Interviewer: The target is a DUF7793 domain-containing protein from Flavobacteriaceae, possibly one domain of it: MLTNYENDFASYELKDSLLYIIYKEGRYIDYDAATIIVEDRLRFQSYKSYAILCDVSLVQDISADAREYLADYGSSMVKAVALYSSAHTLRKLSNYFVAINKPKIPTNTFDNLTEAEIFLKKYI

The starting minibinder is: MSPRRRRDERAFDRIMAEVRREVEAELGGEAAAREYRRQYAQAREVFDFLWNVFVRPIEEALQ

This is the structural model for those sequences.
């Protein structure tokens, strides 16, 4: 089983039963890119469900049809999500989202990787 | 636009207004305007991503 993989858009690492996903800076995410990101993730997971740490600090420039694809297929095989960002503004948004919309998948936001890992380990 | 989306858009506007004031207080002038535009663009992408991934399925289930 691979513990590291990357494509043109993201890197994936399996460590301590947690899946880490980091988006690459300066990438434009069109529909084809979104399919690659999701399909490579599922393949890297060997079609098993994991708790996922997602660093979205560098996500930008996602086309409308890519956002639709991610909405339809992006949460497959996910037990829980930690949304990590060091950006103050993104934390404000994520905190609002989780508190008000209450996602069905266990989801929380973090600016500290240790706290994100503690949260995710509850769902291994 | 659904009532839930309109509510969340108003919250987005309120949060970004607060961010604008913080950036203006820290940097001032053209530097603040440039930094705010950068943060706003990223925030919009993340807001739309979160809404489509986590909220849209809830709305569709409630119809």
């Amino acid at each position: 089983m691979l513990t590291n993989y990357e494509n043109d858009f993201a890197s994936y690492e399996l460590k301590d039963s947690l899946l880490y996903i980091i988006y690459k800076e300066g990438r434009y995410i069109d529909y084809d890119a979104a399919t690659i990101i999701v399909e490579d993730r599922l393949r890297f997971q060997s079609y098993k469900s994991y708790a996922i740490l997602c660093d979205v600090s560098l996500v930008q420039d996602i086309s409308a049809d890519a956002r639709e694809y991610l909405a339809d297929y992006g949460s497959s095989m996910v037990k829980a999500v930690a949304l990590y960002s060091s950006a103050h503004t993104l934390r404000k948004l994520s905190n609002y989202f989780v508190a008000i919309n209450k996602p069905k998948i266990p989801t929380n936001t973090f600016d500290n990787l240790t706290e994100a890992e503690i949260f995710l380990k509850k769902y291994i | 636009m659904s009532p839930r989306r309109r509510r969340d858009e108003r919250a987005f506007d309120r949060i970004m207004a607060e961010v604008r004031r913080e950036v203006e207080a820290e940097l001032g002038g053209e530097a603040a305007a440039r930094e705010y535009r950068r943060q706003y663009a990223q925030a919009r992408e993340v807001f739309d991503f979160l809404w489509n991934v986590f909220v849209r399925p809830i709305e569709e289930a409630l119809q």

Designer: Every structure and binding effect discussed here is predicted by computation, not measured.

Interviewer: The first step pairs E18N with A43H, one on each binder helix. E18 forms a salt bridge with the target's K92, while A43 grazes its T89, L90 and L93.

Designer: The pair ranks far worse, with no reliable pose. Histidine may crowd a spot where alanine fits, though the swaps cannot be separated.

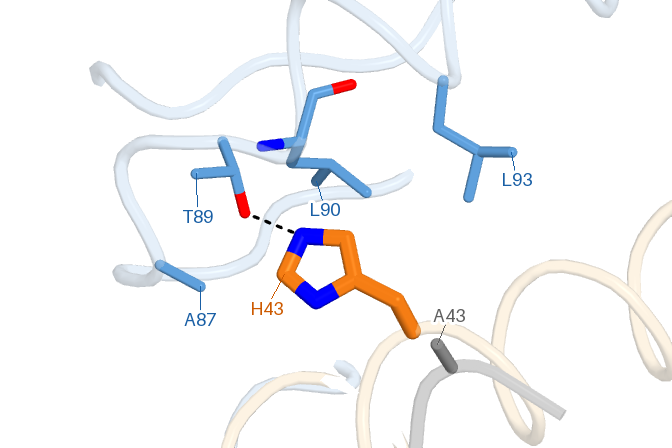
A43H is shown near the target's A87, T89, L90 and L93, with the old side chain gray, the new one orange and target residues blue. These views use one predicted model apiece and draw its polar contacts as dashes; the text counts only contacts that most of the models share.

Interviewer: What about F49Y, on the second helix? F49 only brushes the target's R67 and L70.

Designer: It is predicted to boost binding greatly and becomes the incumbent. The pose shifts, Y49 rests against the target's G74 and S75, and the binder's R38 gains a hydrogen bond to the backbone of target S57. The added hydroxyl may suit that partly polar patch, though it makes no evident hydrogen bond.

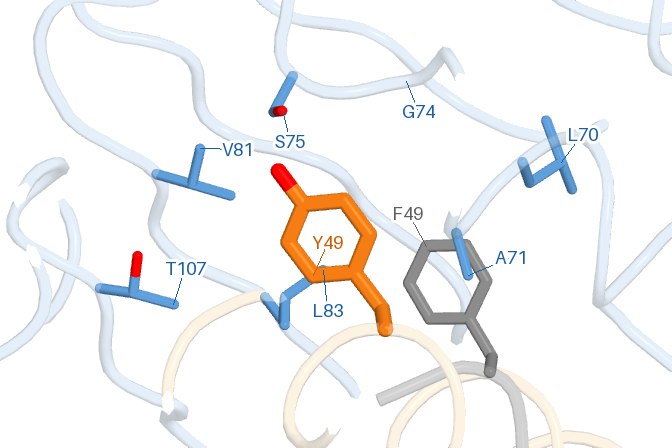
F49Y is shown with the target's L70, G74, S75 and V81.

Interviewer: Next come R38Y and V53I. Besides that backbone bond, R38 lies against the target's Q60, and V53 meets its P103.

Designer: Together they rank far lower, and no convincing complex emerges. Losing arginine's hydrogen bond or adding bulk beside the proline could be responsible.

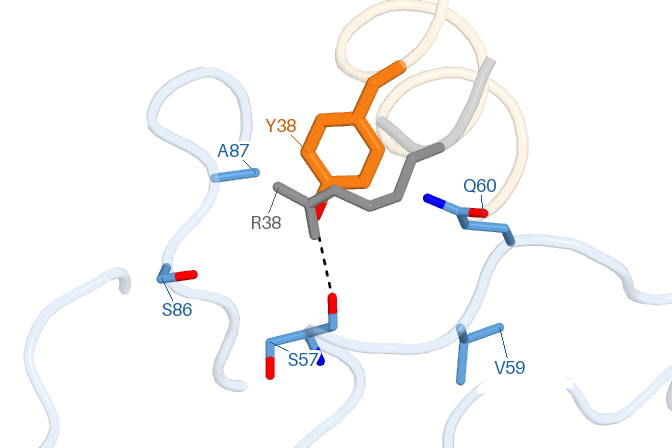
R38Y is shown with the target's S57, V59 and Q60.

Interviewer: And F47L? That second-helix ring sits on the target's L93 and F97.

Designer: This swap is predicted to diminish binding sharply, leaving the pose uncertain. Leucine is still hydrophobic, so the ring's size and flat shape probably matter.

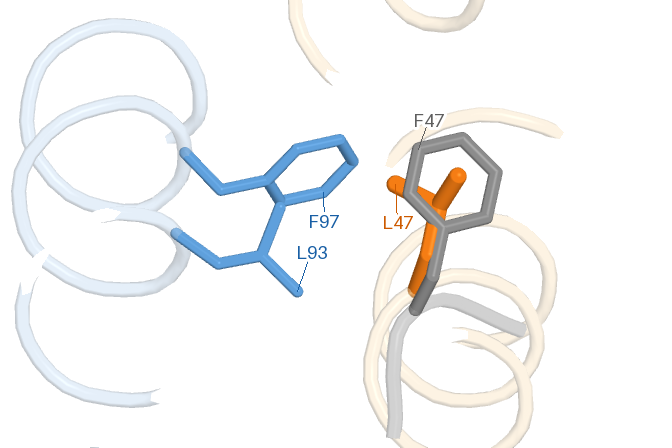
F47L is shown with the target's L93 and F97.

Interviewer: Now take E45N. E45 hydrogen-bonds to the target's Y23 and leans on its I62 and R67.

Designer: That ranks worse. The pose moves, N45 meets the target's Q60 and D61 instead, and the binder's R38 loses its backbone bond. A short polar side chain seems poorly suited to covering the target's I62.

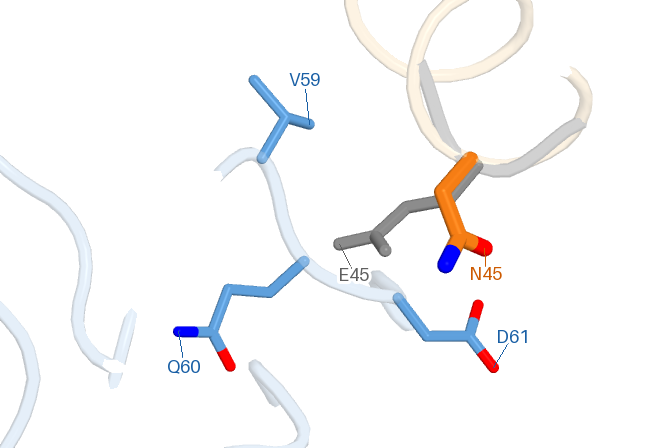
E45N is shown with the target's V59, Q60 and D61, the old binder overlaid on the new pose.

Interviewer: How about W51V with V55T? Both original residues touch the target's F97.

Designer: The design ranks much lower. V51 still reaches that ring, but T55 has no lasting target contact. Shrinking one side chain and making the other polar probably weakens the hydrophobic cover, in unknown shares.

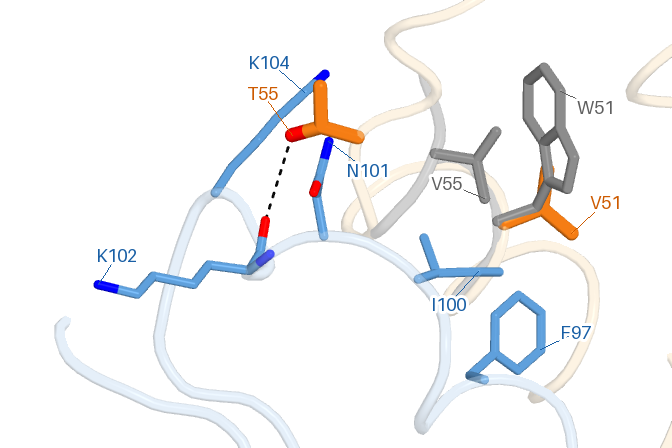
W51V and V55T are shown with the target's F97, I100 and N101.

Interviewer: Then there are V46M and L50N, mid-helix. V46 contacts the target's L90 and L93, and L50 its L93 and F97.

Designer: They are predicted to diminish binding severely, with no dependable pose. Burying a polar amide among hydrophobic residues is a plausible cost, but the longer methionine may also fit badly.

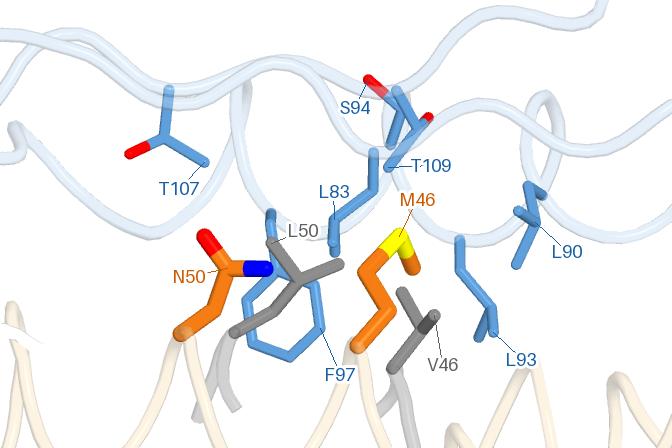
V46M and L50N are shown with the target's L90, L93 and F97.

Interviewer: On the first helix, what do R7T and A11Q do? R7 skims the target's Y96, and A11 rests on it.

Designer: They rank lower. T7 still skims that tyrosine and Q11 still rests on it, so the contacts don't explain the drop.

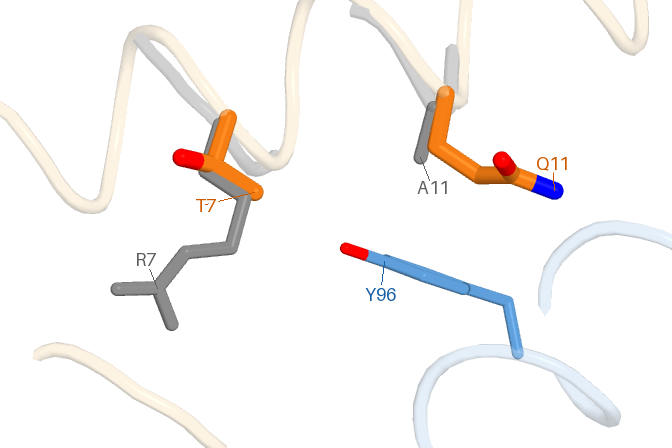
R7T and A11Q are shown with the target's Y96.

Interviewer: Consider Y49W. The tyrosine currently lies against the target's G74 and S75.

Designer: It ranks about level, so tyrosine stays. Tryptophan keeps those contacts, reaches the target's V81 and I105, and hydrogen-bonds to its T107, while the binder's F54 loses touch with T107. Either large ring with a polar group seems acceptable.

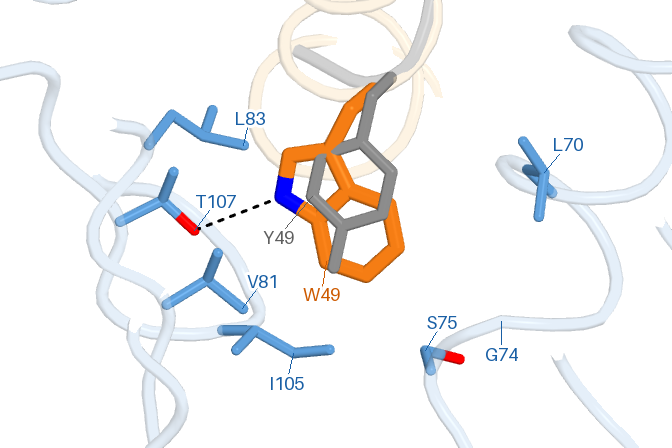
Y49W is shown with the target's G74, S75, V81, I105 and T107.

Interviewer: What of F54Y? F54 contacts the target's F97, V98, P103 and T107, and its backbone hydrogen-bonds to target N101.

Designer: The ranking hardly moves, and the incumbent stands. Y54 sits against the target's F97, N101 and P103. The ring probably does the work, with no net benefit from the hydroxyl.

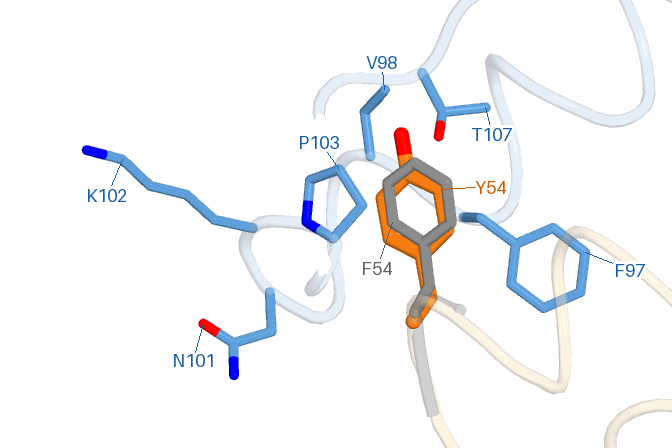
F54Y is shown with the target's F97, V98, N101, P103 and T107.

Interviewer: This step combines V19S and A43V. V19, on the first helix, touches the target's T89 and K92, while A43 just grazes its T89, L90 and L93.

Designer: The combination ranks worse. S19 hydrogen-bonds to the target's T89 and V43 presses on T89 and L90, but the binder's F12 and M16 lose their contacts. Extra bulk at 43 may displace the first helix, or serine may simply pack less well.

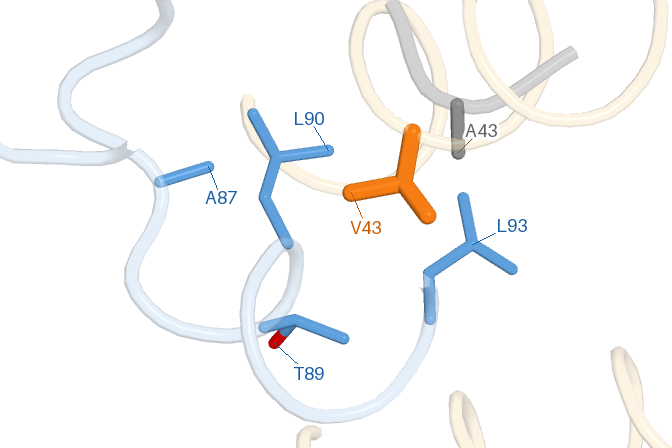
A43V is shown with the target's A87, T89, L90 and L93.

Interviewer: Now for E45L with R56K. E45 has its hydrogen bond to the target's Y23 and contacts with I62 and R67, while R56 forms a salt bridge with target D72.

Designer: This pair is predicted to boost binding and is the new incumbent. L45 nestles among the target's V56, V59, I62 and R67, and K56 keeps the salt bridge. Better hydrophobic packing is a likely reason and fits asparagine's poor showing, though neither swap is tested alone.

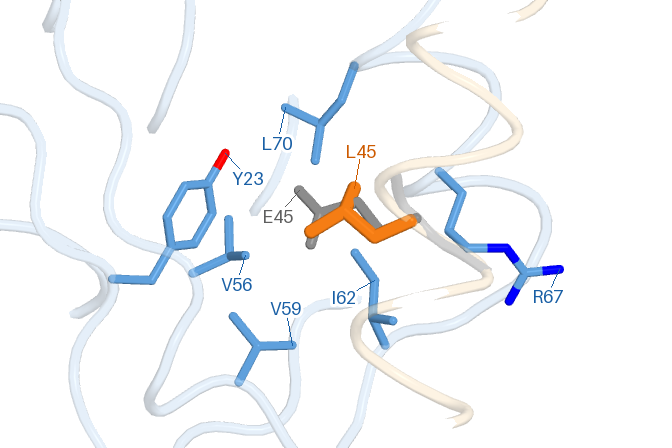
E45L is shown with the target's Y23, V56, V59, I62 and R67.

Interviewer: What happens with Y49L? In this incumbent, Y49 touches the target's S75, V81 and L83.

Designer: Leucine ranks lower. It keeps the target's L83 but trades S75 and V81 for L70 and A71. Like the original phenylalanine, it may lack the reach and polar group that tyrosine and tryptophan offer.

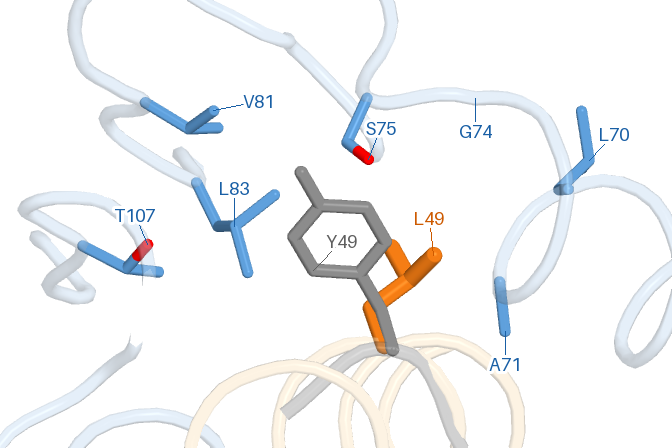
Y49L is shown with the target's L70, A71, S75, V81 and L83.

Interviewer: And A43L plus V55F? A43 remains at the fringe of the target's T89, L90 and L93, and V55 rests on its F97.

Designer: They are predicted to diminish binding. L43 now packs against those residues and F55 adds the target's I100 and N101, but the binder's M16, Y49 and F54 each give up contact. The added bulk may unsettle the fit elsewhere.

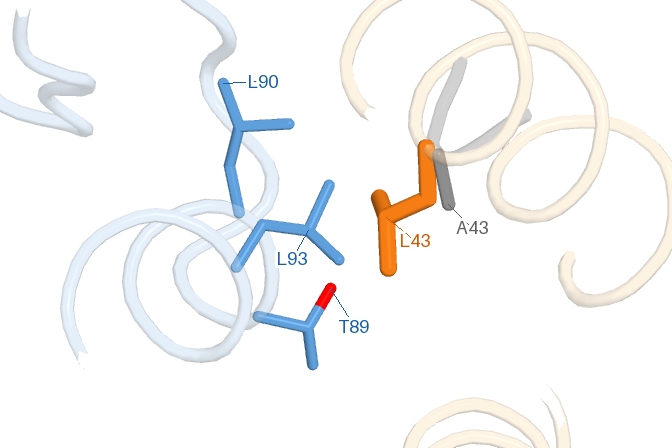
A43L is shown with the target's T89, L90 and L93.

Interviewer: Take L45F and L50H. L45 sits among the target's V56, V59, I62 and R67, and L50 against its L83, L93 and F97.

Designer: That design ranks far worse and has no trustworthy pose. Phenylalanine may be too large, or histidine too polar, the latter echoing the step with L50N.

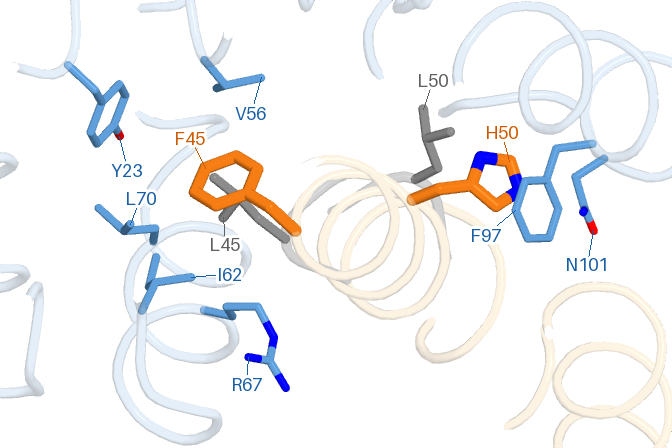
L45F and L50H are shown with the target's V56, I62, R67 and F97.

Interviewer: How does Q42S fare? Q42 hydrogen-bonds to the target's S85 and to the backbone of its V56, S57 and V59.

Designer: It ranks much the same and isn't adopted. S42 only touches the target's V56, while the binder's A41 picks up V59. Glutamine's hydrogen bonds may do little more than repay the cost of shedding water.

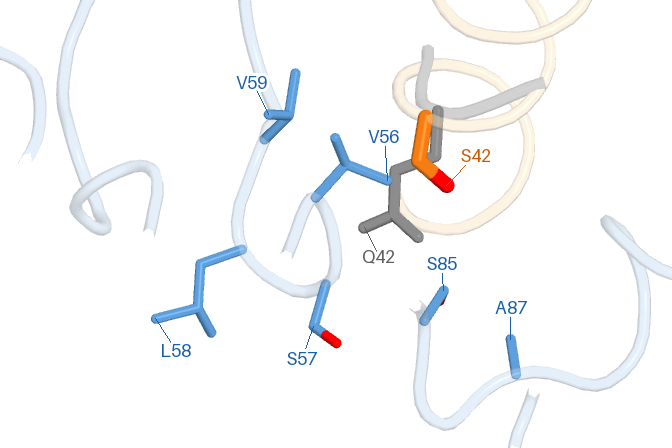
Q42S is shown with the target's V56, S57, V59 and S85.

Interviewer: What about E18Q with F54M? E18 pairs with the target's K92, and F54 spans its F97, V98, N101, K102, P103 and T107.

Designer: Here the ranking is worse. Q18 scarcely reaches the lysine, and M54 retains only the target's F97 and P103. Methionine probably fills the site less fully than a ring, though the charge is lost at the same time.

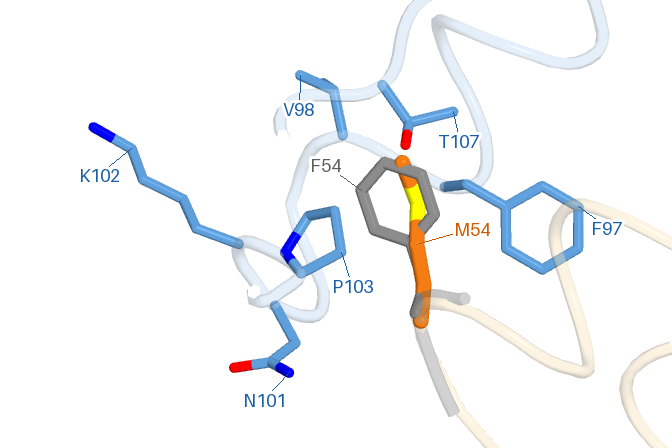
F54M is shown with the target's F97, V98, N101, P103 and T107.

Interviewer: And E18D with V53A? E18 has that salt bridge, while V53 touches the target's P103 and K104, with a backbone-to-backbone hydrogen bond to K104.

Designer: Predicted binding is essentially unchanged, so the incumbent stays. D18 holds no steady contact and A53 only brushes the target's P103 and T107. The salt bridge thus looks dispensable, which points toward A43H and F54M in the earlier pairs without proving it.

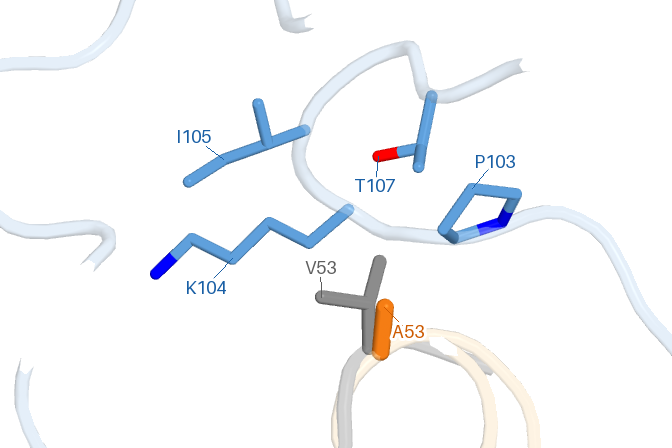
V53A is shown with the target's P103, K104, I105 and T107.

Interviewer: Which design is best overall?

Designer: The one carrying F49Y, E45L and R56K, which ranks far higher than the start and has a confidently predicted interface: MSPRRRRDERAFDRIMAEVRREVEAELGGEAAAREYRRQYAQARLVFDYLWNVFVKPIEEALQ

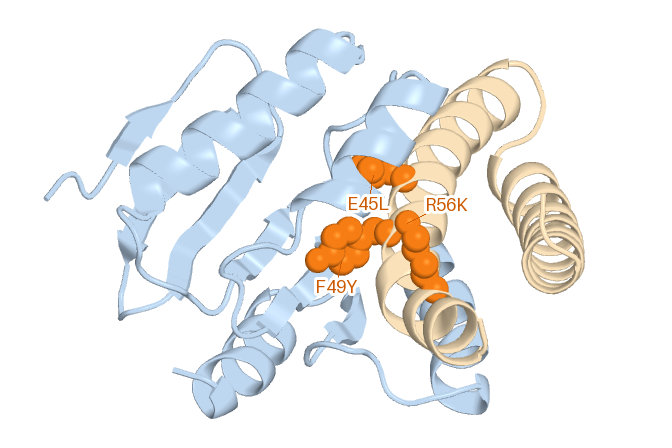
The final complex is shown with the target pale blue, the binder pale orange and the changed side chains as orange spheres.

Interviewer: So what does this target want from a binder?

Designer: The predictions favor a hydrophobic face on the second helix, with V46, F47, L50, W51, F54 and V55 covering the target's surface around L90, L93 and F97. The evidence for an aromatic ring is clearest at binder position 47, while 54 accepts phenylalanine or tyrosine. Position 49 does best with tyrosine or tryptophan reaching toward the target's S75. At 45, leucine against the target's V56, V59 and I62 is favored, in the company of a lysine at 56 that pairs with target D72.

The binder's E18 salt bridge and Q42 hydrogen bonds appear negotiable. The predictions argue against leucine at 47 or 49 and asparagine at 45. More tentatively, because these swaps come in pairs, they discourage polar residues at 50, shrinking W51 and enlarging A43. Extra contacts alone are no guarantee of a better ranking.